# Shaping a minibinder against a putative pre-16S rRNA nuclease

The starting design is a 71-residue, three-helix minibinder that sits against a mostly helical surface of a putative pre-16S rRNA nuclease from a Clostridiaceae bacterium.

Starting design: NIFEEFFKLIEKAKSREEALRIFYEYWDKLEDEMEKIIKEQIPDAKDDEEMREVIKRGIRVFQRRVLKRFQ

Target: MQRYLAIDYGTVQVGLAMSDPLGLIATGFKTLNHKAKTMDEIAFEIAEIVKDHDITDLILGLPKRTDGIVGEKEQLTREFAEILEKVTGLKPILYDERYTTVIAHQFMNQTGVNPKRKKAIIDQVAAEILLQNYLEKHSKNIFDNI

Modelled complex:
């Protein structure tokens, strides 16, 4: 059984999405507050989730520049990946996520949700899209979103 | 604006069936408009199969969230 957790890492908020036990459907799970916390503290919060939900695989969104230049966000995410591996014992799969954030923002900008809750939901939706895309690329299953 | 039209209708949807019909009517338009928005916001975005697949998956994710209102 493989259970996936996808992480949309940011220095203010961290969006999480989790798969079902069969690894077919991604669902937004939680948003962690990174304000006034270290990367180690966030990694420990994720480690608790990994243990509590029997997570076997970590997908970490990698905000690559399309021009191939390694930006600051990518460097911070790679640093977090190393800390996350040490704390959880799971090596994160780094997965390109540039488009998922734009898509999540576009859908959530038009909702009537209050601004604070809206931001947390956007981060979770971005992680959800990232995870769903990964699952469909590495699965033979045809997804039917009902 | 296609997203504005879509969201006005989807916010007023009273049933799962009505929401599904609105998604069916707007699906291709949403894909096309999202592709434009990505190209505008990410100037070096490549027009390739991966971008279009991520867009389709994003619409499916949003659809699932909308349909939860009726469960």
């Amino acid at each position: 059984m493989q259970r996936y957790l996808a992480i949309d890492y940011g220095t203010v908020q961290v969006g999480l999405a989790m798969s079902d036990p069969l690894g077919l459907i991604a669902t937004g799970f939680k948003t962690l507050n990174h304000k006034a916390k270290t990367m180690d503290e966030i990694a420990f919060e994720i480690a608790e989730i990994v243990k509590d939900h029997d997570i076997t695989d970590l997908i970490l969104g990698l905000p690559k520049r399309t021009d191939g230049i390694v930006g600051e966000k990518e460097q911070l995410t790679r640093e977090f990946a190393e800390i996350l591996e040490k704390v959880t014992g799971l090596k994160p799969i780094l997965y390109d996520e540039r488009y998922t954030t734009v898509i999540a923002h576009q859908f959530m900008n038009q909702t009537g949700v209050n601004p604070k809750r809206k931001k947390a939901i956007i981060d979770q939706v971005a992680a959800e899209i990232l995870l769903q895309n990964y699952l469909e690329k590495h699965s033979k299953n045809i997804f039917d979103n009902i | 604006n296609i997203f504005e039209e879509f969201f006005k209708l989807i916010e007023k949807a009273k049933s799962r069936e009505e929401a599904l019909r609105i998604f069916y009517e707007y699906w291709d338009k949403l894909e096309d408009e999202m592709e434009k928005i990505i190209k505008e916001q990410i100037p070096d975005a490549k027009d390739d199969e991966e971008m279009r697949e991520v867009i389709k998956r994003g619409i499916r994710v949003f659809q699932r969230r909308v349909l939860k209102r009726f469960q």

The binder's Phe3, Phe7, Met34, Ile59 and Phe62 gather around target Phe107, while its Ile38, Ile42, Ala45, Met51 and Val54 meet target Tyr99. Arginines on binder helix 3 pair with target Glu128 and Glu136.

Every structure and outcome here is a computed prediction, not a laboratory measurement. Each step makes substitutions in the template, the best binder so far.

## Step 1: I42A, R64Q

Is the I42A/R64Q variant predicted to bind more strongly?

Result: No, it is predicted to bind more weakly. Loop residue Ile42 rests against target Arg98, Tyr99 and Val102, whereas alanine meets only target Thr66. Gln64 loses arginine's salt bridge to target Glu128 and hydrogen bond to the backbone of target Ala26. Either substitution could be responsible.

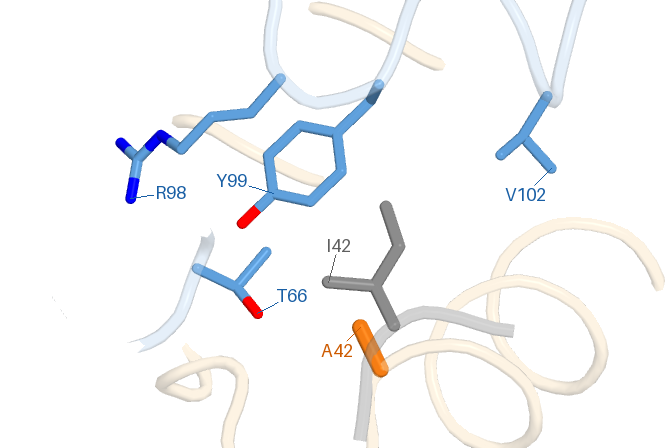
I42A beside target Thr66, Arg98, Tyr99 and Val102, with the old side chain gray, the new one orange and target residues blue. These views use one predicted model apiece and draw its polar contacts as dashes; the text follows the consensus of the predictions, so the two can differ.

## Step 2: E4N, F7Y, I38L, G58A

Do E4N, F7Y, I38L and G58A leave affinity intact?

Result: Yes, predicted affinity is about the same, and the template stays. Leu38 keeps isoleucine's partners, and Ala58 adds a methyl group against target Ile103 and Ile129. Tyr7 retains target Gln110 but loses Phe107, while Asn4 makes no lasting contact. Small gains and losses may cancel.

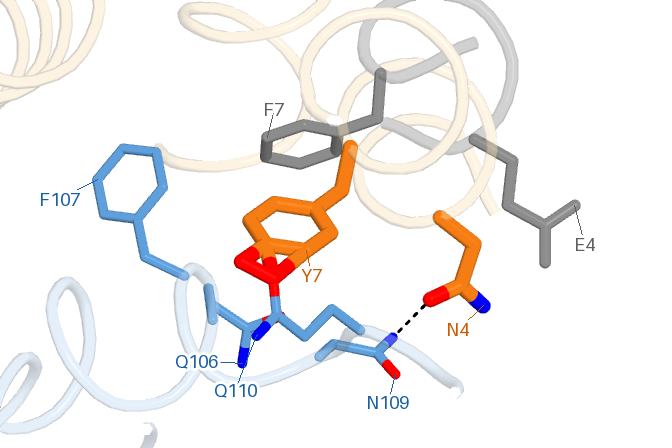
F7Y and E4N with target Gln106, Phe107 and Gln110.

## Step 3: R60Y, F62Y

Would you expect R60Y and F62Y to destabilise the complex?

Result: No, the modelled complex is greatly stabilised, and both substitutions enter the template. On helix 3, Tyr62 keeps an aromatic ring against target Phe107 and also reaches Met108. Tyr60 trades a salt bridge with target Glu136 for packing against Gln132. Broader packing plausibly helps, though neither tyrosine is tested alone.

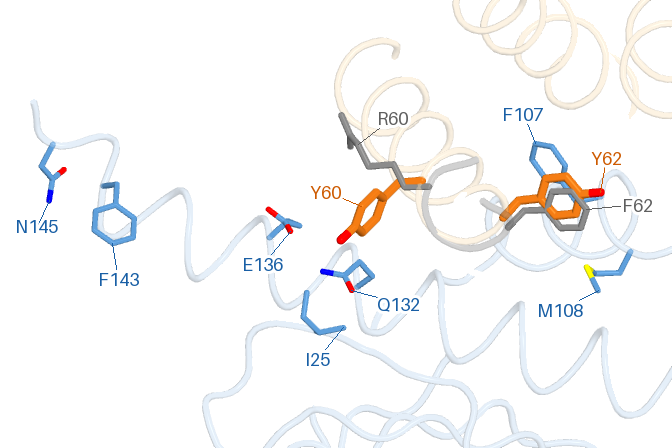
F62Y and R60Y with target Phe107, Met108, Gln132 and Glu136.

## Step 4: F7L, P43M, M51A, I59V

What is the verdict on F7L, P43M, M51A and I59V?

Result: Strongly detrimental in the prediction. The variant cannot be placed reliably on the target, so its contacts are unknown. In the template, Phe7 and Ile59 touch target Phe107, Met51 touches target Tyr99, and Pro43 grazes target Thr66. Shrinking side chains around both aromatic rings may remove too much support.

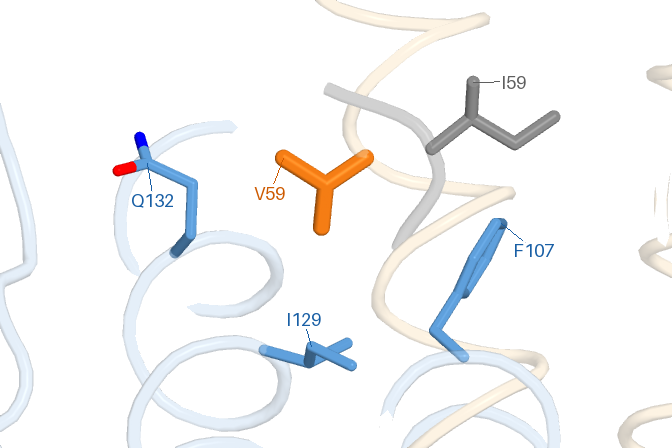
I59V, with the variant laid onto the template's pose, near target Phe107, Ile129 and Gln132.

## Step 5: I37L, M51H, R57M, Y62L

Is the variant with I37L, M51H, R57M and Y62L predicted to bind more tightly?

Result: No, predicted binding is much weaker. Leu37, His51 and Met57 keep their predecessors' partners, although histidine offers target Tyr99 a more polar surface. Leu62 loses target Met108, and the binder's Phe3 and Ile59 lose target Phe107, suggesting a loosened hydrophobic cluster.

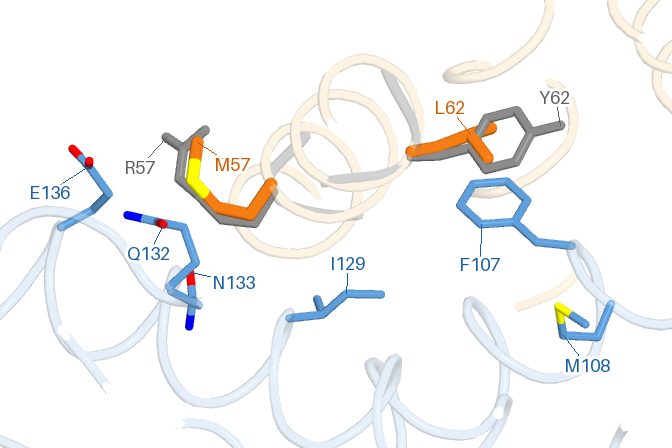
R57M and Y62L with target Phe107, Met108, Gln132, Asn133 and Glu136.

## Step 6: I42D, E50D, R57S, Y60K

Do I42D, E50D, R57S and Y60K leave affinity unchanged?

Result: No, predicted affinity increases, and all four join the template. Asp42 gives up target Tyr99 but hydrogen-bonds to target Thr66. Glu50 lies near the like-charged target Asp96, whereas the shorter Asp50 pairs with target Lys137. Ser57 replaces packing against target Glu136 with a hydrogen bond, and Lys60 leaves target Gln132 for a salt bridge to that same glutamate. Better polar matching may outweigh the loss of binder Arg64's salt bridge to target Glu128.

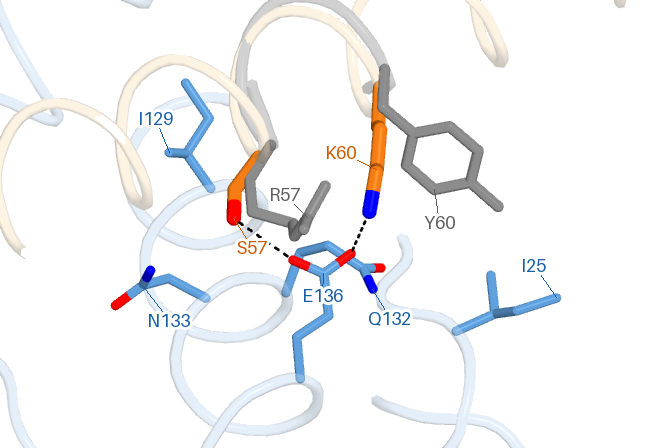
R57S and Y60K with target Gln132, Asn133 and Glu136.

## Step 7: E4D, Q41K

Should E4D and Q41K destabilise the complex?

Result: No, predicted stability stays about the same, and the template is kept. Neither acid at position 4 holds a target contact. Lys41, on helix 2, leans on target Val102, which glutamine only brushes, but valine offers its charge no partner.

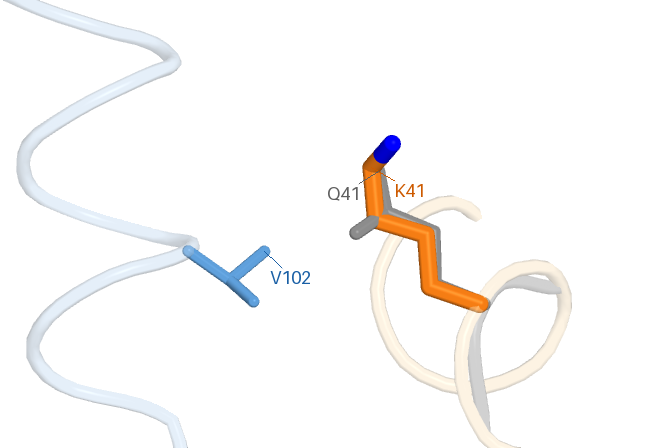
Q41K beside target Val102.

## Step 8: I2A, F6L, Q41K, Q63R

What is your verdict on I2A, F6L, Q41K and Q63R?

Result: Detrimental to predicted binding. Lys41 meets target Val102 and Arg63 gains target Ile146, but the binder's Phe7, Met34 and Ile59 all lose target Phe107. Ile2 and Phe6 have little or no target contact themselves, so shrinking them may disturb that cluster indirectly.

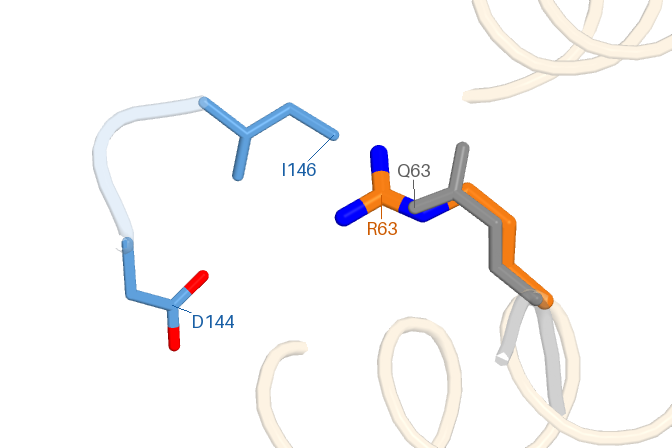
Q63R with target Asp144 and Ile146.

## Step 9: F3K, K60Q, V61T, R65Y

Is stronger binding predicted with F3K, K60Q, V61T and R65Y?

Result: No, the variant is expected to bind far more weakly. Lys3 hydrogen-bonds to target Gln106 but abandons Phe107, and Thr61 loses target Gln132. Gln60 and Tyr65 forfeit salt bridges to target Glu136 and Glu128, respectively. Losing aromatic packing and charge pairing together probably explains the drop.

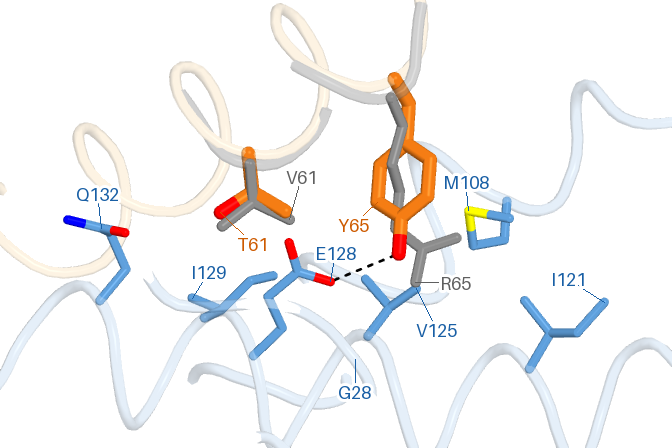
V61T and R65Y with target Val125, Glu128, Ile129 and Gln132.

## Step 10: E11R, Q41K

Does affinity survive E11R and Q41K?

Result: Yes, computed affinity is comparable, and neither is adopted. Arg11 hydrogen-bonds to target Gln110, where glutamate has no stable contact, and Lys41 again meets target Val102. A peripheral hydrogen bond may gain little over bonding to water.

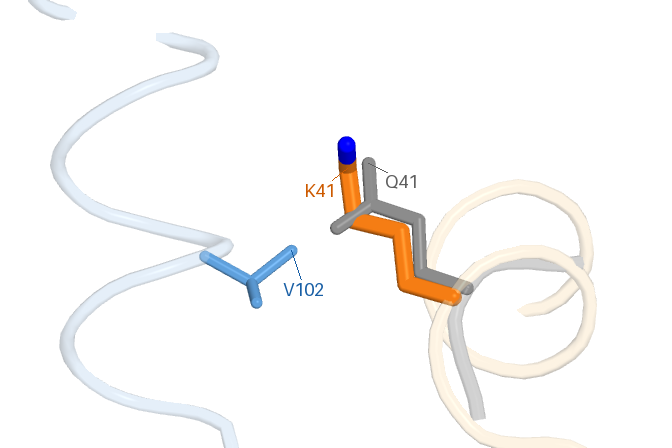
Q41K with target Val102.

## Step 11: I38M, I55V, R64K, R65L

Would you expect I38M, I55V, R64K and R65L to unsettle the complex?

Result: Yes, the modelled complex is greatly destabilised. Met38 loses target Ile103, which position 55 only skims before and after. Leu65 keeps target Val125 but cannot pair with Glu128. Lys64 takes up that salt bridge and keeps the backbone bond to target Ala26, yet loses target Ile25 and Gln132. Arginine's broad guanidinium group may be hard to replace here.

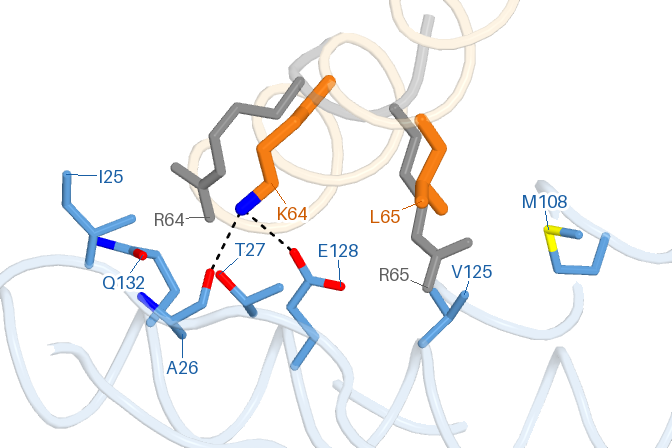
R64K and R65L with target Ile25, Ala26, Val125, Glu128 and Gln132.

## Step 12: A45V, K46I, V61Q, Y62F

How would you judge A45V, K46I, V61Q and Y62F?

Result: Highly detrimental, as modelled. In the loop, Val45 keeps target Tyr99, while Ile46 loses a faint contact with it. Gln61 hydrogen-bonds to target Ala26 and Glu128 but leaves the nonpolar Ile129. Phe62, lacking the hydroxyl, loses target Met108 and the hydrogen bond that Tyr62 makes to target Gln110 in this template. The new polar bonds apparently do not compensate.

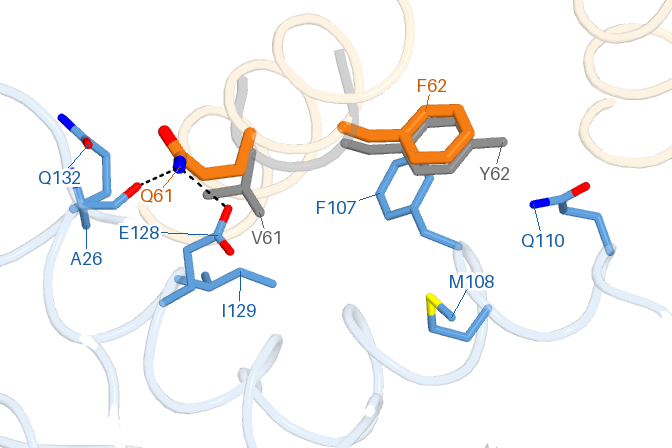
V61Q and Y62F with target Ala26, Met108, Gln110, Glu128 and Ile129.

## Step 13: F7S, D50Q, S57E, R65H

Are F7S, D50Q, S57E and R65H predicted to strengthen binding?

Result: No, computed binding is far weaker. Ser7 bonds to the backbone of target Gln110 but leaves Phe107. Gln50 loses the salt bridge to target Lys137, and His65 keeps only a hydrogen bond to target Glu128. Glu57 puts negative charge beside target Glu136, whose bridge to binder Lys60 disappears. Poorer charge matching likely compounds the lost packing.

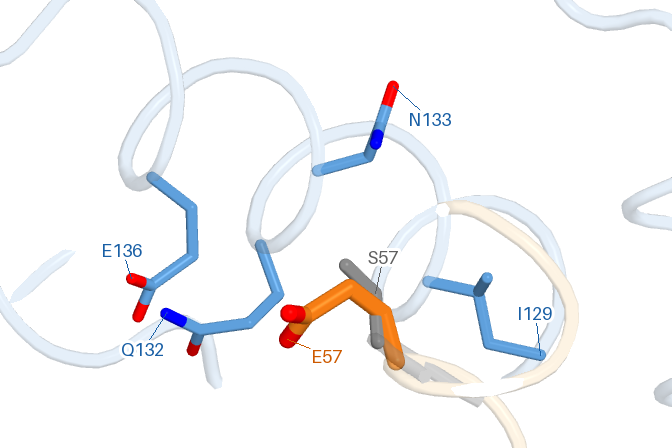
S57E with target Gln132, Asn133 and Glu136.

## Step 14: F6L, K39M, P43G, D44L

Do F6L, K39M, P43G and D44L preserve affinity?

Result: No, predicted affinity drops. Leu44 keeps target Thr66 and Asp67 while removing a like-charge pairing, and positions 39 and 43 have no steady target contact either way. However, Leu6 no longer grazes target Phe107, binder Phe7 loses it too, and Tyr62 loses target Met108. As in step 8, F6L may disturb the cluster, though glycine could also loosen the loop.

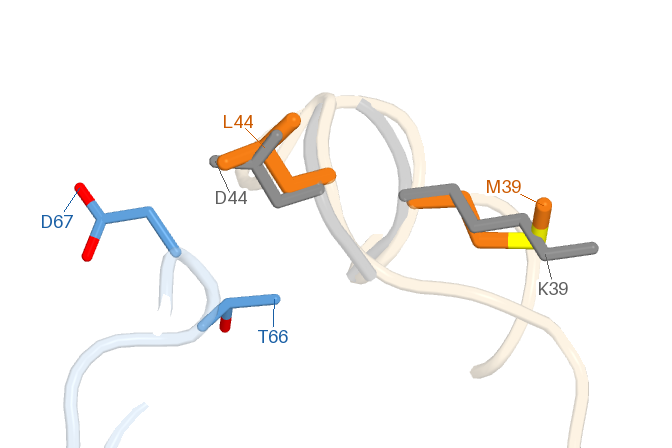
D44L and K39M with target Thr66 and Asp67.

## Step 15: I37Q, Y62Q

Would I37Q and Y62Q make the complex less stable?

Result: Yes, it is predicted to be much less stable. Gln37 exchanges packing against target Gln106 for a hydrogen bond. Gln62 still touches target Phe107 but loses Met108 and Gln110. The binder's Phe3 and Ile59 also lose target Phe107, as in step 5, suggesting that a ring at position 62 organises its neighbours.

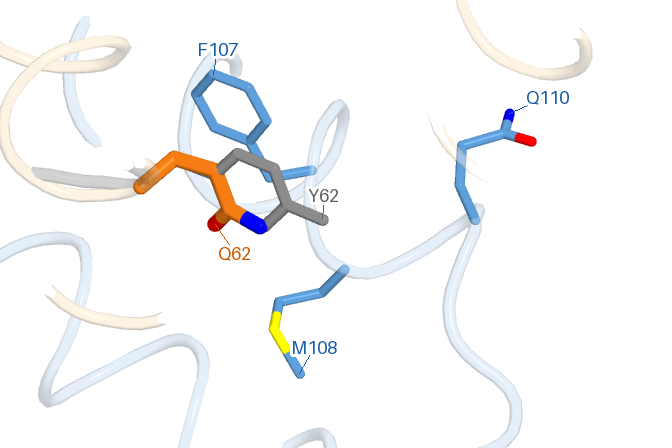
Y62Q with target Phe107, Met108 and Gln110.

## Step 16: M34L, E53Q, K60M, V61F

What is the verdict on M34L, E53Q, K60M and V61F?

Result: Detrimental to modelled binding. Leu34 keeps methionine's contacts and Gln53 gains target Lys137, but Met60 cannot form the salt bridge to target Glu136. Phe61 leaves target Gln132 and reaches Met108 and Val125, which the binder's Tyr62 and Arg65 respectively lose. The bulky ring may simply displace its neighbours.

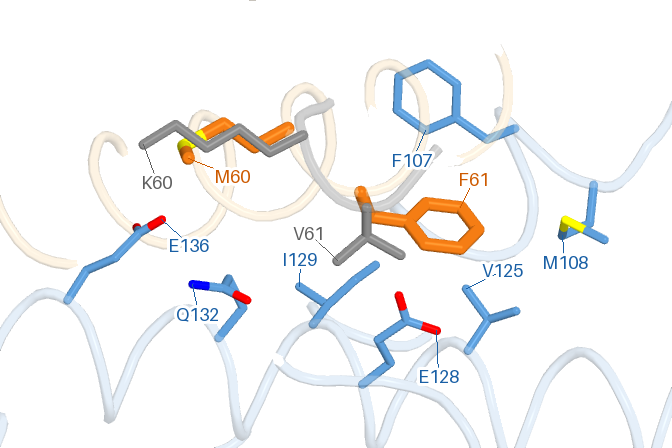
V61F and K60M with target Met108, Val125, Gln132 and Glu136.

## Step 17: K29L, Q41K

Is the K29L/Q41K variant predicted to bind more strongly?

Result: No, predicted binding is comparable, and the template stands. Position 29, on helix 2, engages the target as neither lysine nor leucine. Lys41 once more settles against target Val102 without evident benefit.

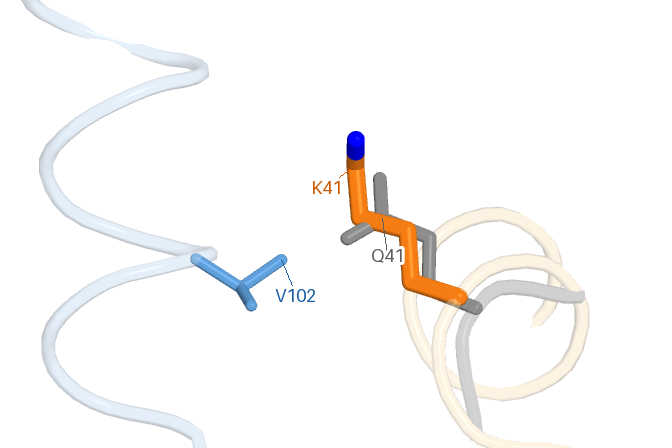
Q41K next to target Val102.

## The resulting design

The best design is the template from step 6, predicted to bind far better than the start. It carries I42D, E50D, R57S, R60K (by way of tyrosine) and F62Y.

Final design: NIFEEFFKLIEKAKSREEALRIFYEYWDKLEDEMEKIIKEQDPDAKDDEDMREVIKSGIKVYQRRVLKRFQ

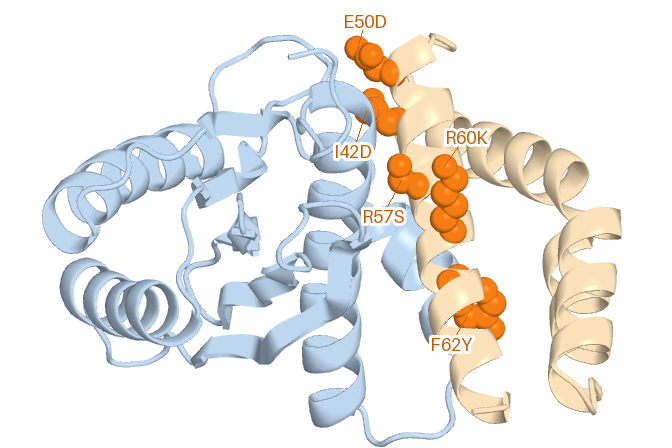
The final complex, with the target pale blue, the binder pale orange and side chains that differ from the start as orange spheres.

## What this target wants

Because substitutions come in groups, preferences at single positions are inferences.

The predictions favor a hydrophobic cluster around target Phe107, built from binder Phe3, Phe7, Met34, Ile59 and Tyr62 and perhaps supported by Phe6. Tyrosine suits position 62, where it also reaches target Met108 and Gln110. Nonpolar side chains at binder positions 38, 45, 51 and 54 cover target Tyr99, and a compact valine at 61 fits against target Ile129.

Around this packing, the predictions favor matched polar partners: binder Asp42 with target Thr66, Asp50 with target Lys137, Ser57 and Lys60 with target Glu136, Arg64 with target Gln132 and the backbone of target Ala26, and Arg65 with target Glu128.

Changes at binder positions 4, 11, 29 and 41 appear to offer little. The predictions disfavor smaller or non-aromatic replacements for the rings around target Phe107, polar or bulky residues at binder position 61, an acid facing target Glu136, and loss of the positive charge at binder position 65.